Biochemist: The target is the DNA polymerase III chi subunit from Aliidiomarina, possibly just one domain of it.

Target sequence: MATATFYLLDDIGDAQLLPFICQQVSHFFRQGQRVLVMAEDQAQAEALDELLWQLPVDAFVPHHLSGEGGQGSPVEISWPQQANAAMRQVVINLATQAPSVAARAQRVVDVVPVETTQRAAARERFKQYRQFGLQPHTAHAELTRN

Starting binder: LSLERLADGSFTKEELKSYIERQKKLVSSVIREYREKGIKEFSDFKKVVEKYAKKFDIEVTEEFIRGMFIYLQQ

Co-folded model of the target and the binder:
Amino acid sequence: MATATFYLLDDIGDAQLLPFICQQVSHFFRQGQRVLVMAEDQAQAEALDELLWQLPVDAFVPHHLSGEGGQGSPVEISWPQQANAAMRQVVINLATQAPSVAARAQRVVDVVPVETTQRAAARERFKQYRQFGLQPHTAHAELTRN
Amino acid sequence: LSLERLADGSFTKEELKSYIERQKKLVSSVIREYREKGIKEFSDFKKVVEKYAKKFDIEVTEEFIRGMFIYLQQ
């Protein structure tokens, strides 16, 4: 069954978004899943690419930016203006609009920011995932420590 | 750069950049030796990773080593 999970950031705060995404990426990689992260823009993609060498601490997560020659890596990080994002079993979305590749994903991870101006876009993505045939639902984001 | 300092952010941009470069060298060296020697067993793989971790001054855990092993078996 294809699902979309919207992680509410209210318990950890918006500043912890990228650390939380690193945790999610590592989780799916450990399950043997291929992951696409759709960042909001190229700057966020590059920040996440660098952060995945740091977090989760003591984790090995092979990854690459879309458009590099590493299409075999289990984790690809892209952004909406990058035309060649590969379809993957897991799509983690940080972009304002639901990415079209999510329509074919088995699992979608999305977020609901604490910042109120961003919540209307999240509700629209929720509707879009339903239109894709996914079953969207919410959960509270948590960071695993120790 | 220790795992504790990575976790709490106690490092400079230069330290992080050096760490990332050394991690890439570790990974490429481990992959090369894994393939050249036809390593099949985790215990032999762990020894290879620990050797290069010492060479490149990187603290590794068994979790990191298992992640690399899983990746290479795909």

Structural biologist: Every structure and binding outcome here is a computer prediction, not a measurement.

Biochemist: The first round is Leu6Trp, in the binder's first helix, where leucine grazes target Gln54 and Val57. Would it hurt the binder's grip?

Structural biologist: Yes, predicted binding is far weaker. No reliable bound arrangement emerges, perhaps because the bulky indole has no room there.

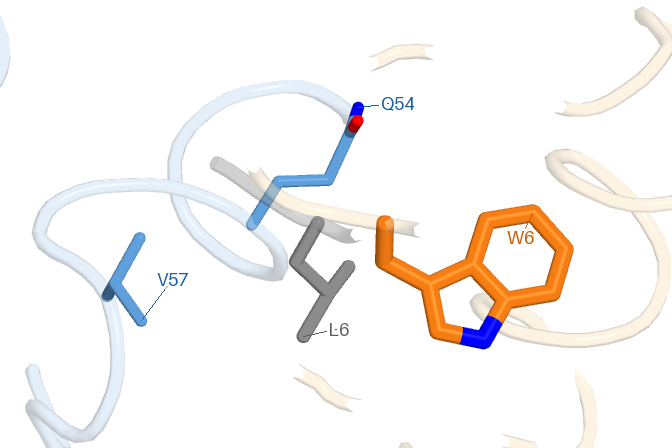
Close-up of Leu6Trp with target Gln54 and Val57, showing the old side chain in gray, the new one in orange and target residues in blue. In every panel, a dashed line is a polar contact in that particular model; some don't hold up in repeat predictions, and the text doesn't count them.

Biochemist: Leu3, in the same helix, rests against target Val57. Does Leu3Asn hold on as well as before?

Structural biologist: Yes, about as well in the prediction, so the incumbent stays. Asparagine still meets Val57, suggesting this contact needn't be hydrophobic.

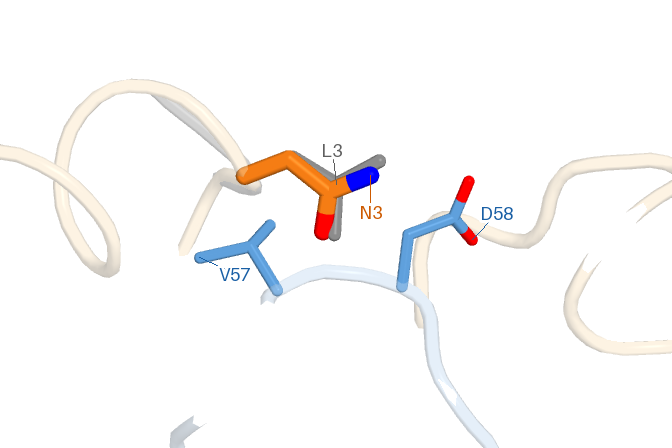
Close-up of Leu3Asn with target Val57 and Asp58.

Biochemist: Next, Leu3Met comes with Phe11Leu, replacing a binder loop ring that lies against target Gln54. Verdict?

Structural biologist: Detrimental, as modelled. Met3 keeps target Val57 and adds Asp58, but Leu11 finds no lasting contact. I suspect the lost ring, though neither change is isolated.

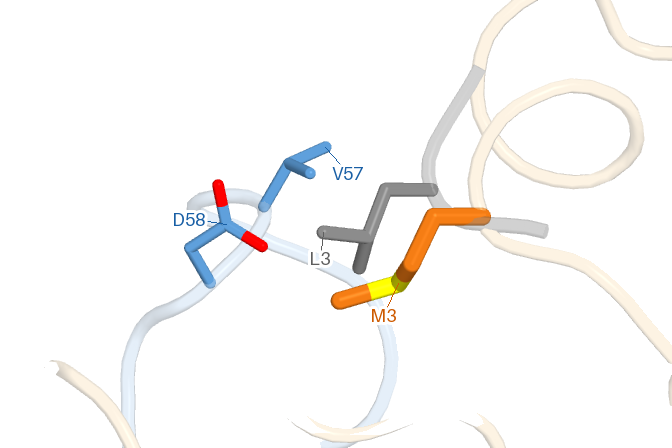
Close-up of Leu3Met with target Val57 and Asp58.

Biochemist: Met68, in the binder's fourth helix, leans on target Phe60. Should Met68Tyr go forward?

Structural biologist: No, it seems to undermine predicted binding. Tyrosine meets target Phe29 and Pro62 instead, and the binder shifts, gaining some contacts but losing others with Glu50, Asp58 and Ala59. Flexible methionine may fit where a rigid ring cannot.

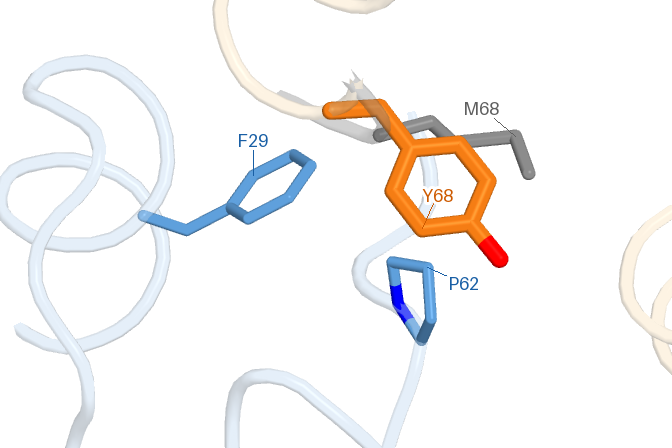
Close-up of Met68Tyr with target Phe29 and Pro62, the old binder laid onto the new pose.

Biochemist: Lys24, in the binder's second helix, lies against target Trp53. Would Lys24Val strengthen the grip?

Structural biologist: No, the computed grip weakens. Valine still touches Trp53; binder Leu16 gains target Glu50, while binder Thr61 loses target Asp58. Lysine's long chain may cover the indole better, and it suits a helix better too.

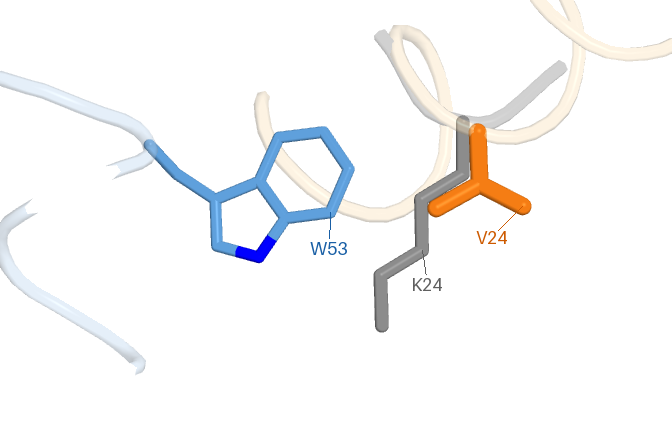
Close-up of Lys24Val with target Trp53.

Biochemist: What's the outcome of Leu6Val with Glu63Asp? Leu6 only skims the target, while Glu63, in the fourth helix, forms a salt bridge with target Arg30.

Structural biologist: No meaningful predicted shift, so neither is kept. Val6 settles against target Gln54 and binder Ala7 against target Val57, while the shorter Asp63 loses the bridge. Either the bridge matters little or the new packing compensates.

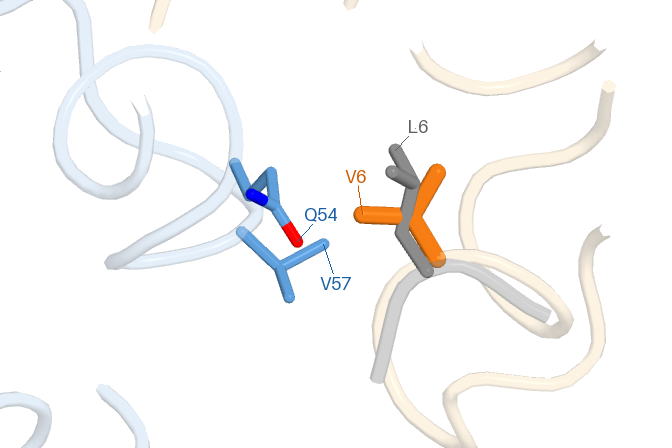
Close-up of Leu6Val with target Gln54 and Val57.

Biochemist: The binder's Phe64, also in the fourth helix, spans target Asp58, Ala59 and Phe60. Would Phe64Leu hurt?

Structural biologist: Yes, binding is expected to weaken. Leucine keeps Ala59 and Phe60 but misses Asp58, and among other rearrangements binder Tyr71 loses target Phe60. This patch probably prefers a broad aromatic face.

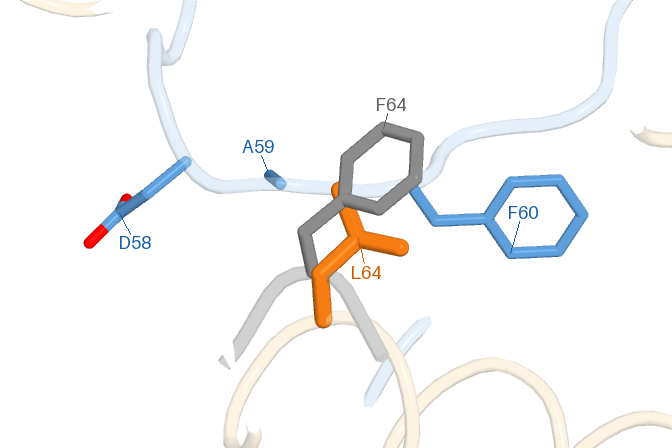
Close-up of Phe64Leu with target Asp58, Ala59 and Phe60.

Biochemist: Ile20, in the second helix, touches target Glu50 and Trp53, and Met68 touches target Phe60. With Ile20Val and Met68Phe together, does the binder hold on as well?

Structural biologist: No, far less well in the prediction, with no trustworthy placement. A ring at 68 could be unwelcome again, or valine could cover Trp53 too thinly; the pair can't tell us which.

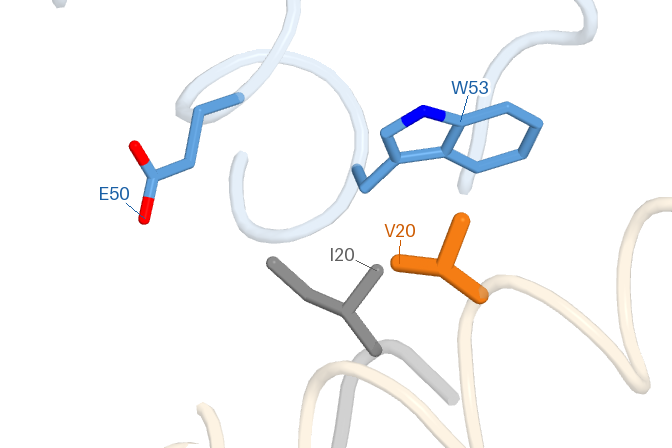
Close-up of Ile20Val with target Glu50 and Trp53.

Biochemist: Val27, further along the second helix, sits against target Phe60. Verdict on Val27Ser?

Structural biologist: Predicted to be beneficial, and it becomes the incumbent. Serine only brushes Phe60, while binder Leu16 picks up target Glu50. A smaller side chain may let the helix settle better, though the contacts don't fully explain the gain.

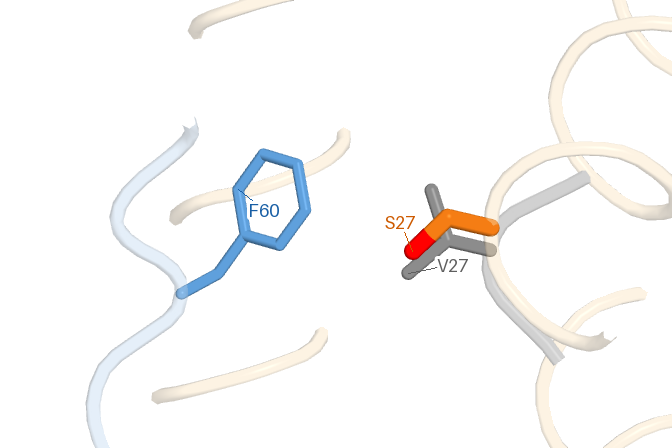
Close-up of Val27Ser with target Phe60.

Biochemist: In that incumbent, Gln23 on the same helix rests on target Trp53. Should Gln23Arg go forward?

Structural biologist: Yes, it seems to boost predicted binding, and joins Ser27 in the incumbent. Arginine touches the same Trp53, so no new partner explains it. Its flat, positive end may interact favorably with the aromatic ring.

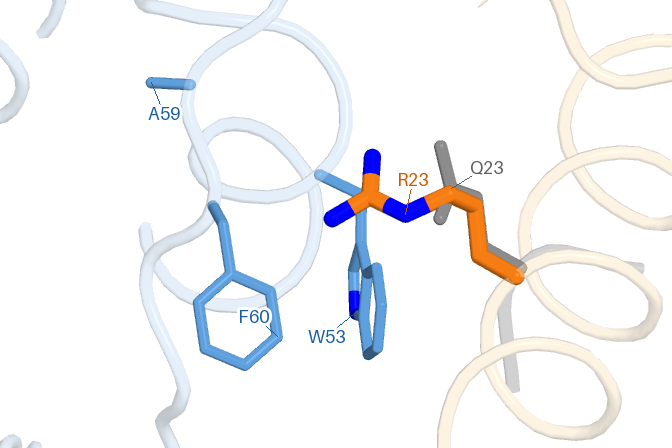
Close-up of Gln23Arg with target Trp53, Ala59 and Phe60.

Biochemist: Leu6 now lies against target Gln54 and hydrogen-bonds to it through the binder backbone, while Arg23 covers target Trp53. Would Leu6Phe with Arg23Ala strengthen the grip?

Structural biologist: No, the modelled grip is far weaker, and no convincing complex forms. Phenylalanine may crowd position 6, as tryptophan seemed to, and alanine offers Trp53 little surface. Either or both could be responsible.

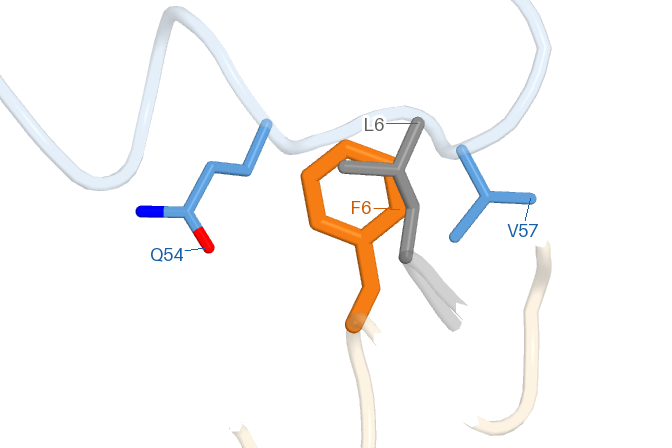
Close-up of Leu6Phe with target Gln54 and Val57.

Biochemist: Tyr71, in the binder's fourth helix, nestles among target Phe29, Phe60, Pro62 and Pro74. What's the outcome of Tyr71Ser?

Structural biologist: A large predicted reduction. Serine touches target Gly32 and Pro74 and makes a backbone hydrogen bond with Arg34, but the binder moves, and its Leu3 and Leu6 let go of target Val57 and Gln54. The ring probably anchors the binder in that aromatic, proline-lined patch.

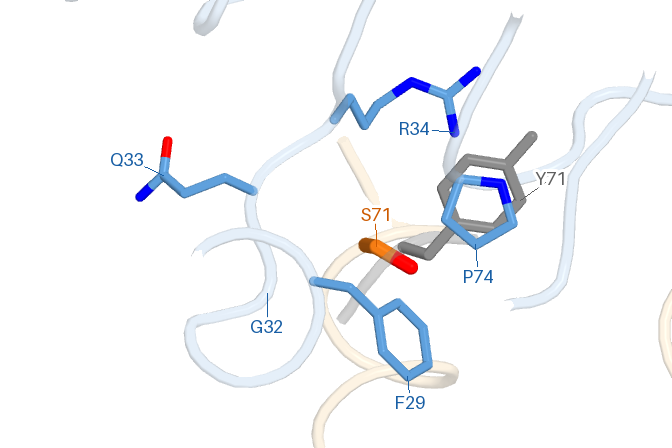
Close-up of Tyr71Ser with target Phe29, Gly32, Gln33, Arg34 and Pro74, the old binder laid onto the new pose.

Biochemist: The binder's Ser27 makes only glancing contact with target Phe60. Would Ser27Trp hurt the grip?

Structural biologist: Yes, severely in the prediction, leaving no dependable docking. With serine ahead of valine and tryptophan far behind, space here looks tight.

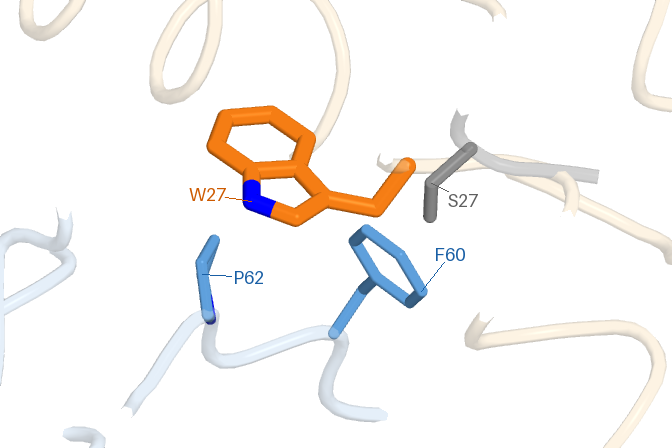
Close-up of Ser27Trp with target Phe60 and Pro62.

Biochemist: Back to the binder's loop, where Phe11 meets target Gln54. Does Phe11Glu hold on as well?

Structural biologist: No, it is expected to hold far less well, and its position becomes uncertain. Together with the earlier leucine variant, that suggests the ring matters, whether for covering Gln54 or for supporting the binder's own fold.

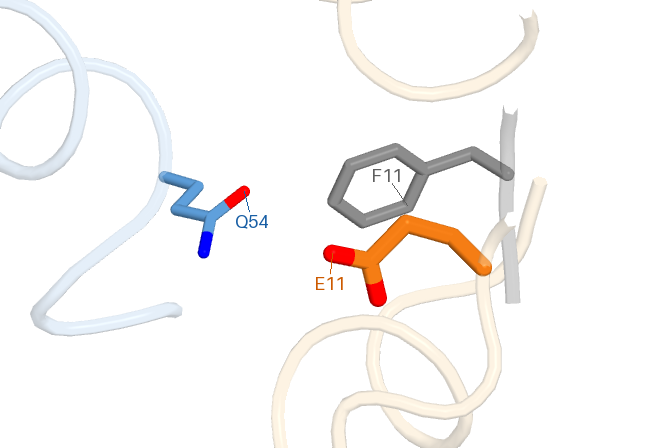
Close-up of Phe11Glu with target Gln54.

Biochemist: Gly67, in the fourth helix, is just within reach of target Phe29 and Phe60, and the binder's terminal Gln74 has no consistent partner. Verdict on Gly67Tyr with Gln74Arg?

Structural biologist: Beneficial, as computed, and both enter the incumbent. Tyr67 lies against target Arg30, and Arg74 hydrogen-bonds to the backbone of target Phe29. Both plausibly extend the interface, and replacing glycine may steady the helix, but I can't divide the credit.

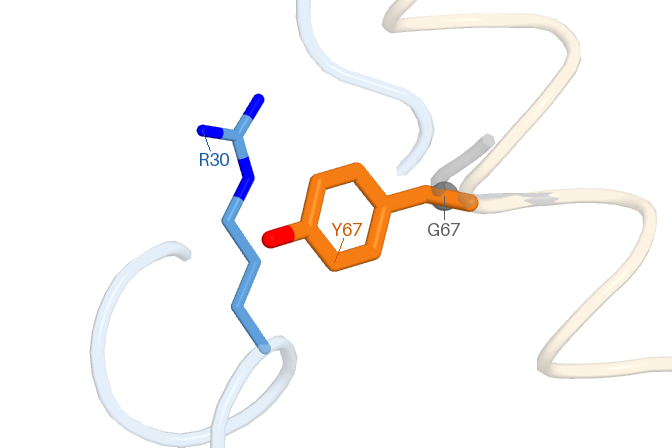
Close-up of Gly67Tyr with target Arg30.

Biochemist: The binder's Phe64 now covers target Ala59 and Phe60. Should Phe64Asn go forward?

Structural biologist: No, it seems to undermine predicted binding badly, with no credible complex left. A small polar amide presumably covers this nonpolar patch even less well than leucine.

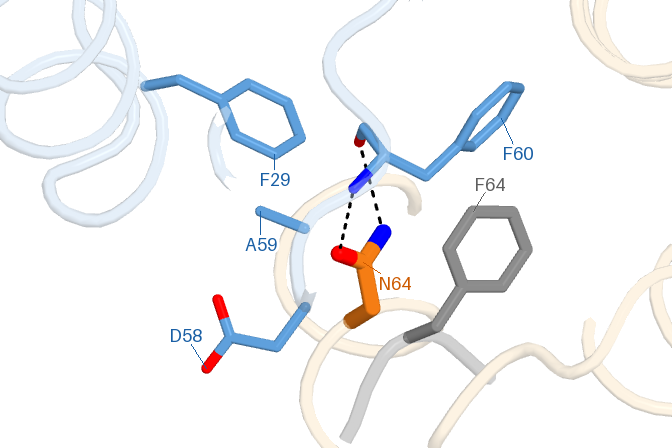
Close-up of Phe64Asn with target Phe29, Asp58, Ala59 and Phe60.

Biochemist: Binder Ile20 presses on target Trp53, and binder Arg74 bonds to the backbone of target Phe29. Would Ile20Arg with Arg74Gln strengthen the grip?

Structural biologist: No, the predicted grip is far weaker, with no well-defined binding mode. Earlier incumbents managed with Gln74, so I suspect the charge and length of Arg20, although the pairing leaves that unproven.

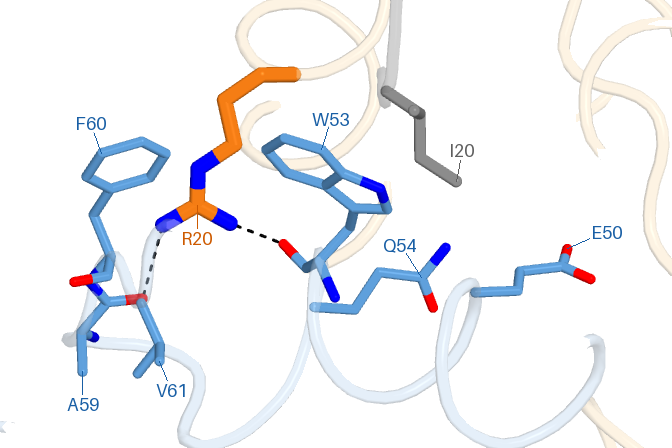
Close-up of Ile20Arg with target Glu50, Trp53, Gln54, Ala59, Phe60 and Val61.

Biochemist: Which design comes out best overall?

Structural biologist: The incumbent carrying Gln23Arg, Val27Ser, Gly67Tyr and Gln74Arg. It is predicted to bind far better than the starting design, with a confidently modelled interface.

Final binder: LSLERLADGSFTKEELKSYIERRKKLSSSVIREYREKGIKEFSDFKKVVEKYAKKFDIEVTEEFIRYMFIYLQR

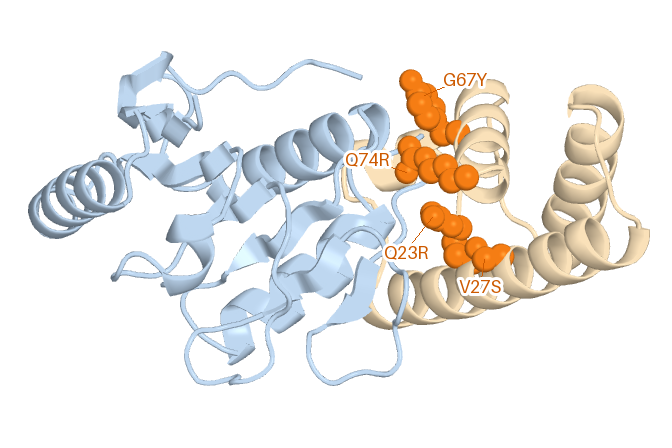
The whole final complex, with the target in pale blue, the binder in pale orange and side chains that differ from the start as orange spheres.

Biochemist: So what does this target want from a binder?

Structural biologist: The predictions favor covering two aromatic sites. Around target Trp53, they favor the binder's hydrophobic Ile20 and long, positive Arg23 and Lys24. Around target Phe60, they favor aromatic Phe64 and Tyr71, flexible Met68 and a small residue at 27. At the edges, they favor keeping binder Phe11 and a modest aliphatic residue at 6 against target Gln54, and adding Tyr67 and Arg74 as a pair beside target Arg30 and Phe29. Binder position 3 looks tolerant, and the salt bridge from Glu63 may be dispensable.

They disfavor large rings at binder positions 6, 27 and 68, valine at 24, and smaller or polar replacements for the rings at 11, 64 and 71. Changing Ile20 also looks risky, though that evidence comes only from paired changes.